Engineer: The target is a bacterial PqqD family protein: MIHPFTFRVSVAPDVLFQVMGEEAVMLNLKTELYLGLDAMGTRMWLLLTESPSIQLAYDSLLEEYDVEPARLERELNEFIDKLLEQSLIELGPGELSTSGMPR

The starting binder is a nanobody: EVQLVESGGGVVQPGGSLRLSCAASGFTLSDYSMYWYRQAAGIERELIARIGRHIKINYVDSVKGRFTISRDNSENTMYLQMNSLRAEDTGLYYCAKTATTRGKLTFDLIWGQGTLVTVSS

Structure prediction before any mutation:
Amino acid sequence: MIHPFTFRVSVAPDVLFQVMGEEAVMLNLKTELYLGLDAMGTRMWLLLTESPSIQLAYDSLLEEYDVEPARLERELNEFIDKLLEQSLIELGPGELSTSGMPR
Amino acid sequence: EVQLVESGGGVVQPGGSLRLSCAASGFTLSDYSMYWYRQAAGIERELIARIGRHIKINYVDSVKGRFTISRDNSENTMYLQMNSLRAEDTGLYYCAKTATTRGKLTFDLIWGQGTLVTVSS
């Protein structure tokens, strides 16, 4: 699925997240599912959950990694889909959604 | 065919030491990120240590300096050396592996059966 990059990502309730070096682990307390993130997945998670929008997370990832923009867009959308499927995140409009048109 | 078997648990006094082993079969241990978790009664499993495919090692703060993770690739076995043990270290200790050699998000970590560590005064 293609998500509007003006949306923001929030951590779902009852999700525990712990960084371990460049990798991370998570526990969804509601589903009791234990999950792992590799180094790139950890960076995607941190940038998504700490940025005010998906667009800012994407821009940071594009600057940080030597990757084609279209490929990163596709991979980031796929990652967000997986997080939603596992009830690890929630999406919502960003605080700037009322002026999303370029000016 | 994929198996992880923990051993080396036991009863020990505070300040004592134990070495846990995680024997792997059905896969090459060095191809995966490997983890030690522990579980005290009534709570979720807690990650305590990790060793990555490129021998990068990490610990949670509560065990840093007391526990040492290692592996022996010729024996396909991971170890946890636990020193200066405390009562709060009591629990069931599991080794775990990722389901794949890489992936941004991996589900269903594969677990051993656990080995019990009791630290009693």

Which part of the target matters here?

Analyst: The site spans strands that include target Met20, Glu23 and Tyr34 through Leu37, the loop residue Asp38, and helices carrying Met40, Gly41, Met44, Phe79 and Lys82. Numbering runs sequentially along each chain, without an antibody scheme. All structures and outcomes here are computed, not measured.

Engineer: Is the nanobody predicted to bind better with Phe107→Tyr, in its CDR3 loop?

Analyst: The starting design has no reliable pose, so Phe107 has no assignable partners. Predicted binding is about the same, and the start remains our baseline, the best design so far. The added hydroxyl leaves the pose unresolved.

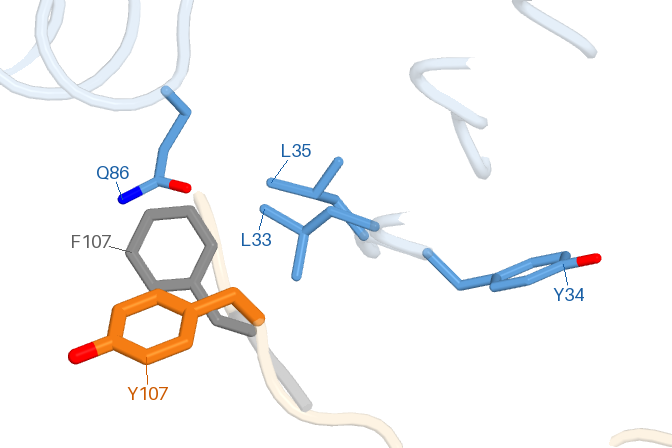
Binder Phe107→Tyr with target Leu33, Tyr34, Leu35 and Gln86, showing the old side chain in gray, the new one in orange and target residues in blue. Each close-up shows one of several predicted models, with close polar atoms joined by dashes; the discussion ignores those that don't recur across predictions.

Engineer: Are Leu105→Met and Asp108→Glu together expected to make a better or a worse binder?

Analyst: Both are CDR3 residues without defined contacts so far. The prediction is a better binder, which becomes the baseline. A pose emerges in which Met105 forms a backbone hydrogen bond with target Asp38 and lies against Met40, Gly41, Met44 and Phe79. Binder Glu108 only grazes target Leu35 and Lys82. Flexible, nonpolar methionine plausibly suits that helical patch, but this variant cannot separate the substitutions.

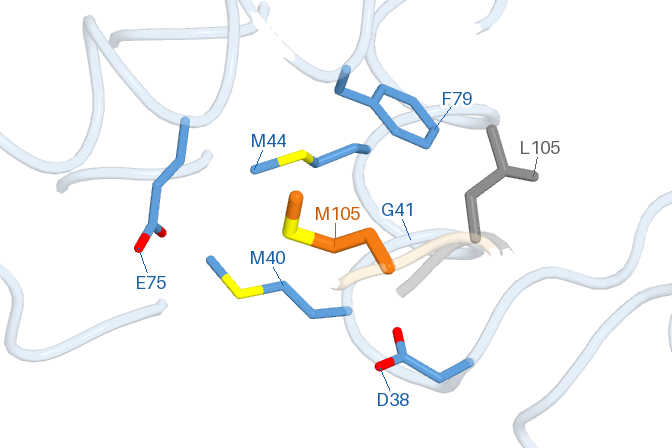
Binder Leu105→Met with target Asp38, Met40, Met44 and Phe79, the old binder laid onto the new pose.

Engineer: My colleague thinks Phe107→Leu has poorer predicted binding than the baseline. Is that so?

Analyst: Binder Phe107 touches target Glu23, Gly36, Leu37 and Asp38, with a backbone hydrogen bond to Gly36. Yes, predicted binding is poorer. Leu107 touches target Gln86 instead, while binder Lys104 and Thr106 pick up bonds to Asp38 and Gly36. The loop seems to slip, suggesting that the ring helps hold it in register.

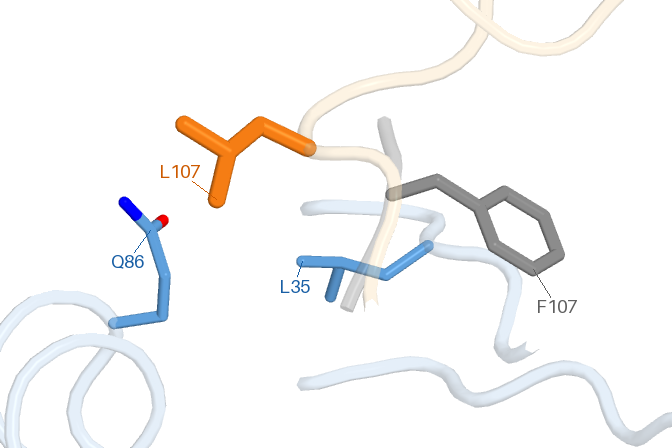
Binder Phe107→Leu with target Leu35 and Gln86, the old binder laid onto the new pose.

Engineer: After Met105→Leu, is the binder expected to bind more or less avidly?

Analyst: Met105 occupies the helical patch around target Met44 and Phe79. Less avidly, the prediction says, so methionine stays. The pose becomes uncertain again, so Glu108 alone is not enough, and methionine appears to help settle this version of the loop.

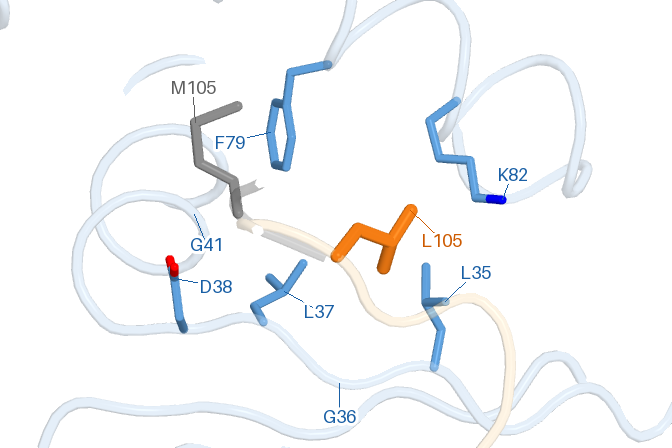
Binder Met105→Leu with target Leu37, Asp38, Gly41 and Phe79, the variant laid onto the earlier design's pose.

Engineer: How does modelled binding shift, if at all, with Thr106→Leu?

Analyst: This CDR3 threonine rests against target Leu35, Leu37, Phe79 and Lys82. Predicted binding shifts upward, and Leu106 joins the baseline. It contacts target Leu37, Lys82 and Leu88, while binder Met105 and Glu108 settle against Asp38 and Leu35, respectively. A larger nonpolar side chain probably suits those leucines and the lysine's carbon stem better than threonine's hydroxyl does.

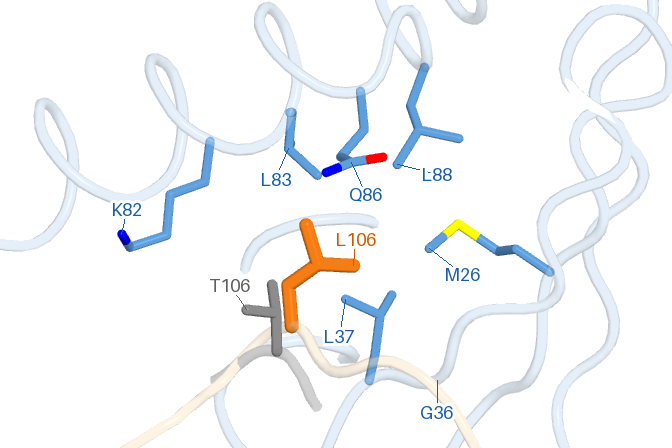
Binder Thr106→Leu with target Met26, Leu37, Lys82, Leu83 and Leu88.

Engineer: Where does Ala99→Ser with Phe107→Tyr stand relative to the baseline?

Analyst: In CDR3, Ala99 has no lasting target contact, and Phe107 lies along target Gly36, Leu37 and Asp38. The variant is predicted to be level, and is not kept. Ser99 finds no steady partner either. Tyr107 retains the ring's contacts and adds a hydrogen bond to the target Leu37 backbone, and binder Glu44 reaches target Leu29, without evident net benefit.

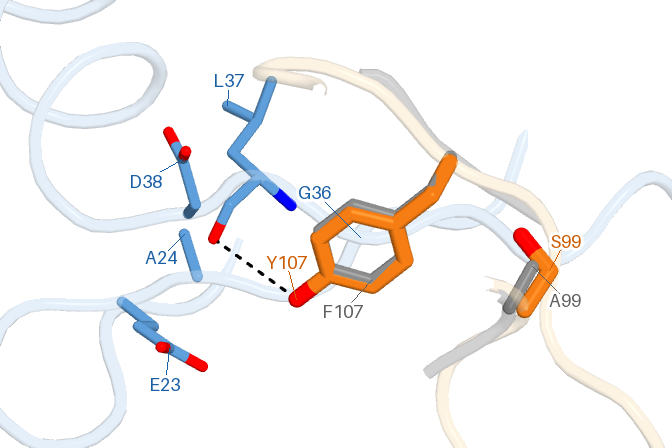
Binder Ala99→Ser and Phe107→Tyr with target Glu23, Ala24, Gly36, Leu37 and Asp38.

Engineer: Is computed binding better with Asn58→Gly, in CDR2?

Analyst: Asn58 sits against target Met20. No, it is predicted to be worse. Gly58 hardly reaches that methionine. Lost contact or a looser backbone could be responsible.

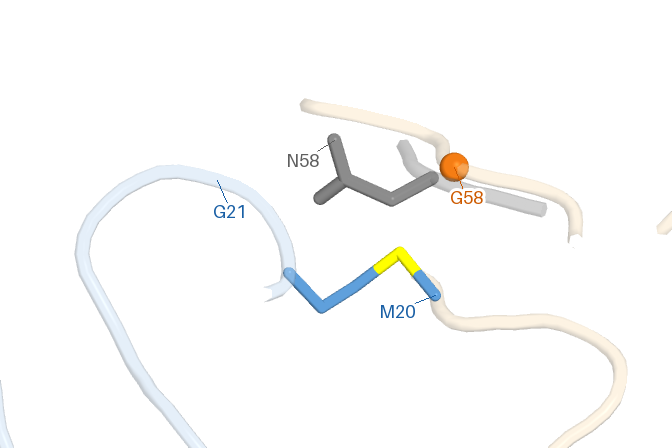
Binder Asn58→Gly with target Met20 and Gly21.

Engineer: Is Asn58→His with Phe107→Leu expected to give a better or a worse binder?

Analyst: Asn58 again starts against target Met20, and Phe107 along Gly36 to Asp38. A worse binder, by prediction. His58 touches target Met20 and Gly21 and hydrogen-bonds to the Gly21 backbone, and binder Leu106 and Glu108 gain contacts too. Leu107, however, keeps only its backbone bond to Gly36. Losing the ring may outweigh the gains, consistent with the earlier leucine, though histidine's own effect is unknown.

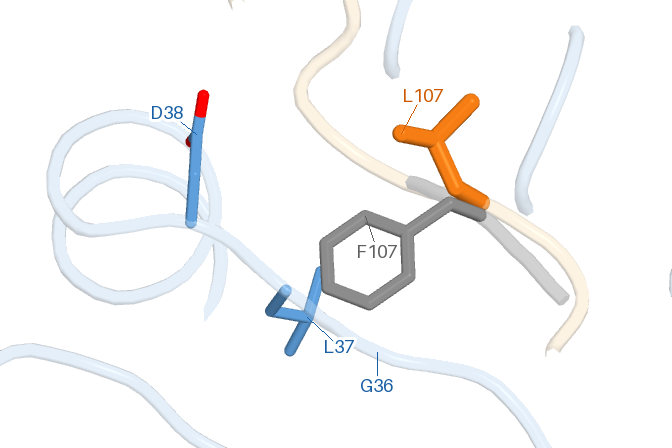
Binder Phe107→Leu with target Gly36, Leu37 and Asp38.

Engineer: My colleague expects poorer binding from Ser33→Tyr with Phe107→Tyr. Do the predictions agree?

Analyst: Ser33, in CDR1, hydrogen-bonds to target Glu23, while Phe107 covers Gly36 to Asp38. Yes, computed binding is far poorer. Tyr107 preserves the ring's contacts, but Tyr33 loses the hydrogen bond and merely brushes Glu23. Tyrosine may be too long to put its hydroxyl where serine's sits, although this pair alone cannot assign the blame.

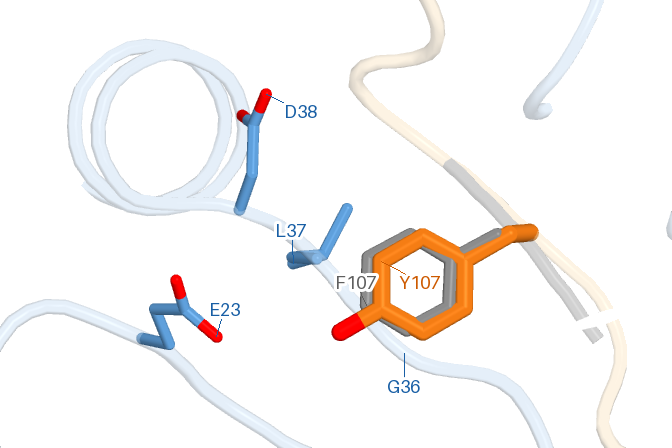
Binder Phe107→Tyr with target Glu23, Gly36, Leu37 and Asp38.

Engineer: After Asn58→Met, is predicted binding more or less avid?

Analyst: The asparagine's partner is still target Met20. Far less avid, as modelled. Met58 also lies against Met20, so the contacts do not explain the drop. Pairing nonpolar side chains guarantees no gain.

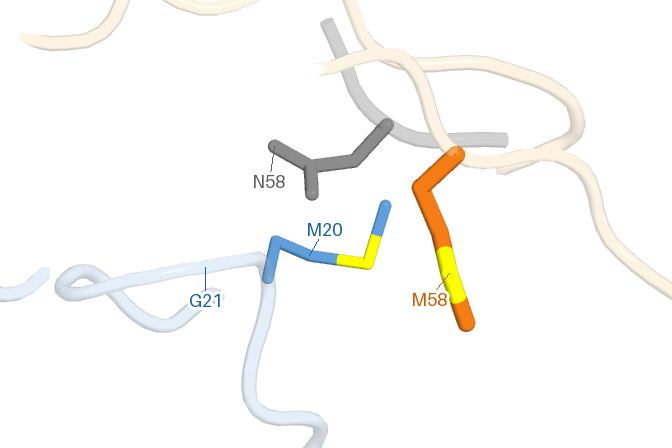
Binder Asn58→Met with target Met20 and Gly21.

Engineer: With Leu106 in place, how does Met105→Leu shift computed binding, if at all?

Analyst: Met105 touches target Asp38, Met40, Gly41, Met44 and Phe79. Predicted binding does not shift appreciably, and methionine stays. Leu105 keeps the helical contacts and the backbone bond to Asp38, though it no longer packs against that residue. The neighboring Leu106 probably steadies the loop enough to tolerate a substitution that is costly beside Thr106.

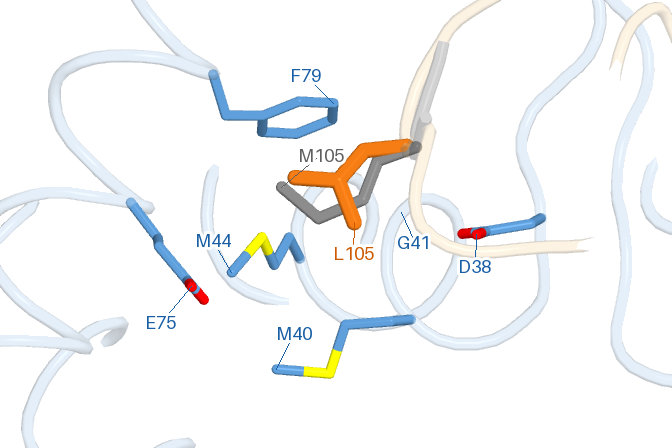
Binder Met105→Leu with target Asp38, Met40, Gly41, Met44 and Phe79.

Engineer: Where does Glu108→Trp stand against the baseline?

Analyst: Glu108 leans on target Leu35. The two designs are level in predicted binding, so the baseline holds. Trp108 only skims target Tyr34 and Leu35, and the bond from binder Ser33 to target Glu23 disappears. The large ring seems to find no pocket to fill.

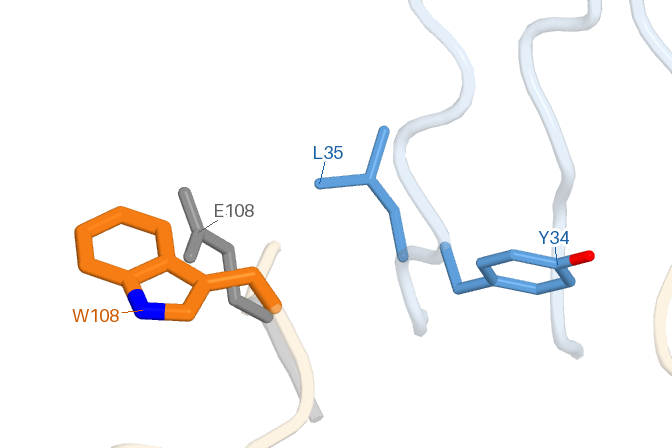
Binder Glu108→Trp with target Tyr34 and Leu35.

Engineer: Is the binder expected to do better with Asn58→Trp?

Analyst: Asn58 touches just target Met20. No, predicted binding is about the same, and asparagine stays. Trp58 reaches target Gln18 as well as Met20, and binder Leu106 gains Leu35, but Ser33 again loses its bond to Glu23. These changes may cancel. Since tryptophan is tolerated and methionine is not, size alone cannot explain this position.

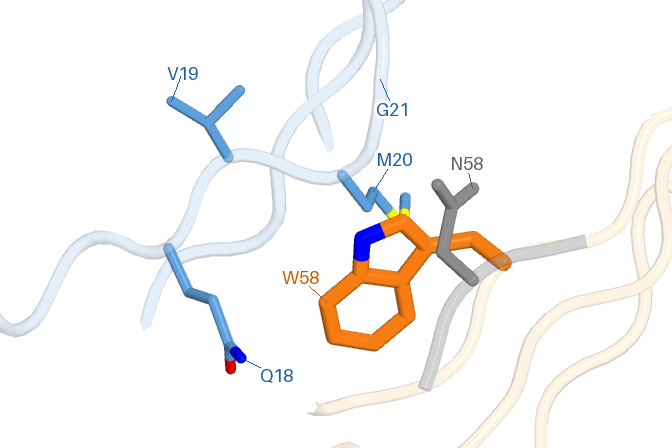
Binder Asn58→Trp with target Gln18, Val19, Met20 and Gly21.

Engineer: Is Phe107→Tyr alone predicted to make this baseline a better or a worse binder?

Analyst: Phe107 lies along target Gly36, Leu37 and Asp38, backbone-bonded to Gly36. A better binder is predicted, and Tyr107 is carried forward. Its contacts are the same, so they leave the gain unexplained. The result does suggest that Ser33→Tyr causes the large loss in its pairing, and that Ala99→Ser offsets the benefit in the other.

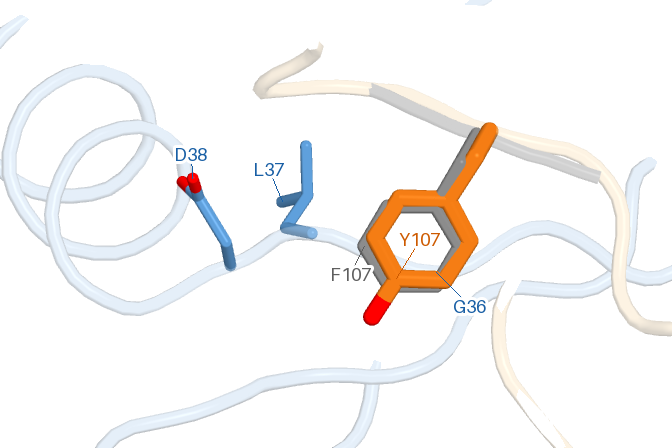
Binder Phe107→Tyr with target Gly36, Leu37 and Asp38.

Engineer: My colleague thinks Thr101→Gly weakens predicted binding. Is that true?

Analyst: Thr101, in CDR3, has no persistent contact with the target. No, the variant is predicted to bind more strongly, and becomes the baseline. Gly101 has no steady partner either, but binder Thr100 now rests against target Glu23 and Asp38. Glycine's backbone freedom may let the loop bend to bring that neighbor in.

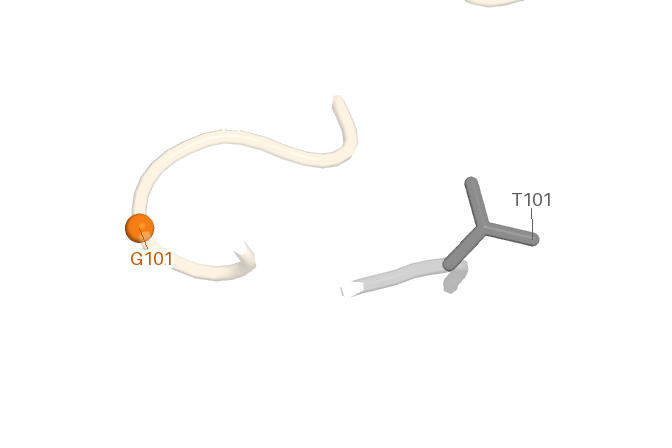
Binder Thr101→Gly, the old binder laid onto the new pose, with no target residue close enough to draw.

Engineer: After Met105→Tyr, is the nanobody expected to bind more or less avidly?

Analyst: Met105 sits among target Asp38, Met40, Gly41, Met44 and Phe79. Less avidly, according to the prediction. Tyr105 keeps the backbone bond and helical contacts and adds a hydrogen bond to target Glu75, but binder Thr100 loses Glu23 and Asp38. The rigid ring may fit only by displacing another part of the loop.

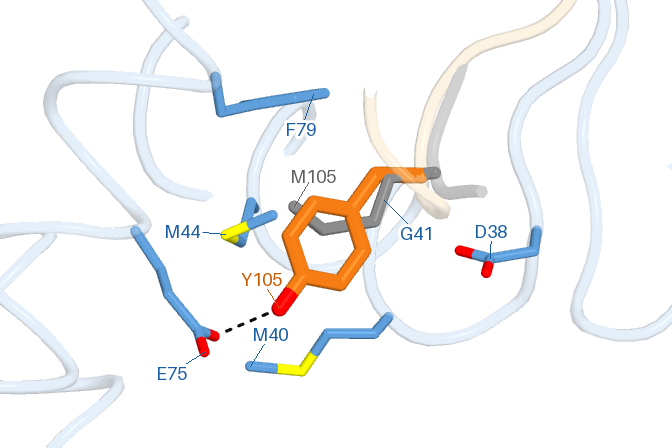
Binder Met105→Tyr with target Asp38, Met40, Met44, Glu75 and Phe79.

Engineer: How does modelled binding shift, if at all, with Arg50→Tyr?

Analyst: Arg50, in CDR2, lies against target Met20 and forms a salt bridge with Glu23. Predicted binding shifts sharply downward. Tyr50 still touches both, but the salt bridge is gone, as are binder Thr100's contacts. A neutral ring probably cannot replace the positive charge beside that glutamate.

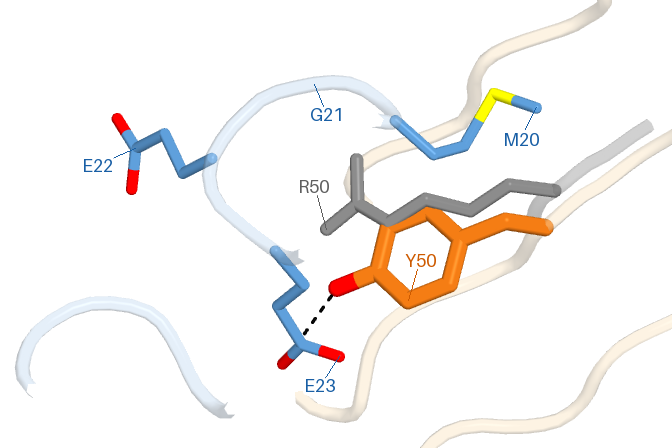
Binder Arg50→Tyr with target Met20, Gly21, Glu22 and Glu23.

Engineer: Which design comes out best overall?

Analyst: The one carrying Thr101→Gly, Leu105→Met, Thr106→Leu, Phe107→Tyr and Asp108→Glu. It has a confidently modelled interface and far better predicted binding than the start.

Its sequence is: EVQLVESGGGVVQPGGSLRLSCAASGFTLSDYSMYWYRQAAGIERELIARIGRHIKINYVDSVKGRFTISRDNSENTMYLQMNSLRAEDTGLYYCAKTATGRGKMLYELIWGQGTLVTVSS

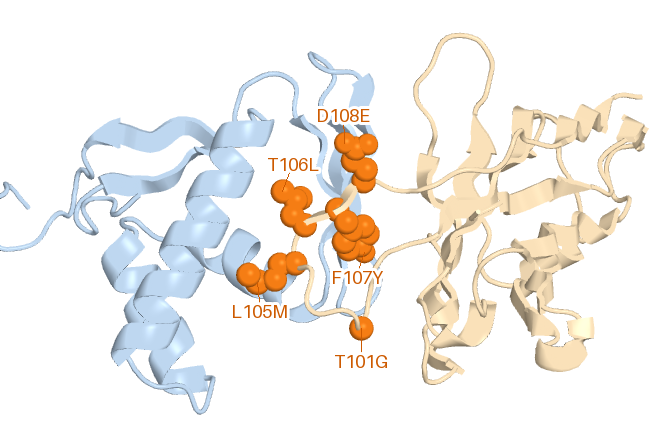
The whole final complex, with the target pale blue, the binder pale orange and side chains that differ from the start as orange spheres.

Engineer: What does this target want from a binder?

Analyst: The predictions favor a CDR3 running along the target's strand, with backbone bonds from binder Met105, Tyr107 and Leu109 to target Asp38, Gly36 and Tyr34. Position 105 suits a flexible nonpolar side chain against the helices, with leucine comparable once 106 is also leucine. Position 106 favors leucine over threonine, 107 an aromatic ring, preferably tyrosine, and 101 glycine. Binder framework residues Tyr37, Arg45 and Trp111 also gather around target Tyr34, though no variant probes them.

Target Glu23 is best met by a positive charge at binder Arg50, with hydrogen bonds from Ser33 and Tyr35. The predictions disfavor tyrosine at binder positions 33, 50 and 105, leucine at 107, and glycine or methionine at 58, while tryptophan at 58 or 108 brings no gain. They favor preserving the loop's register and Glu23's polar partners over simply adding contacts.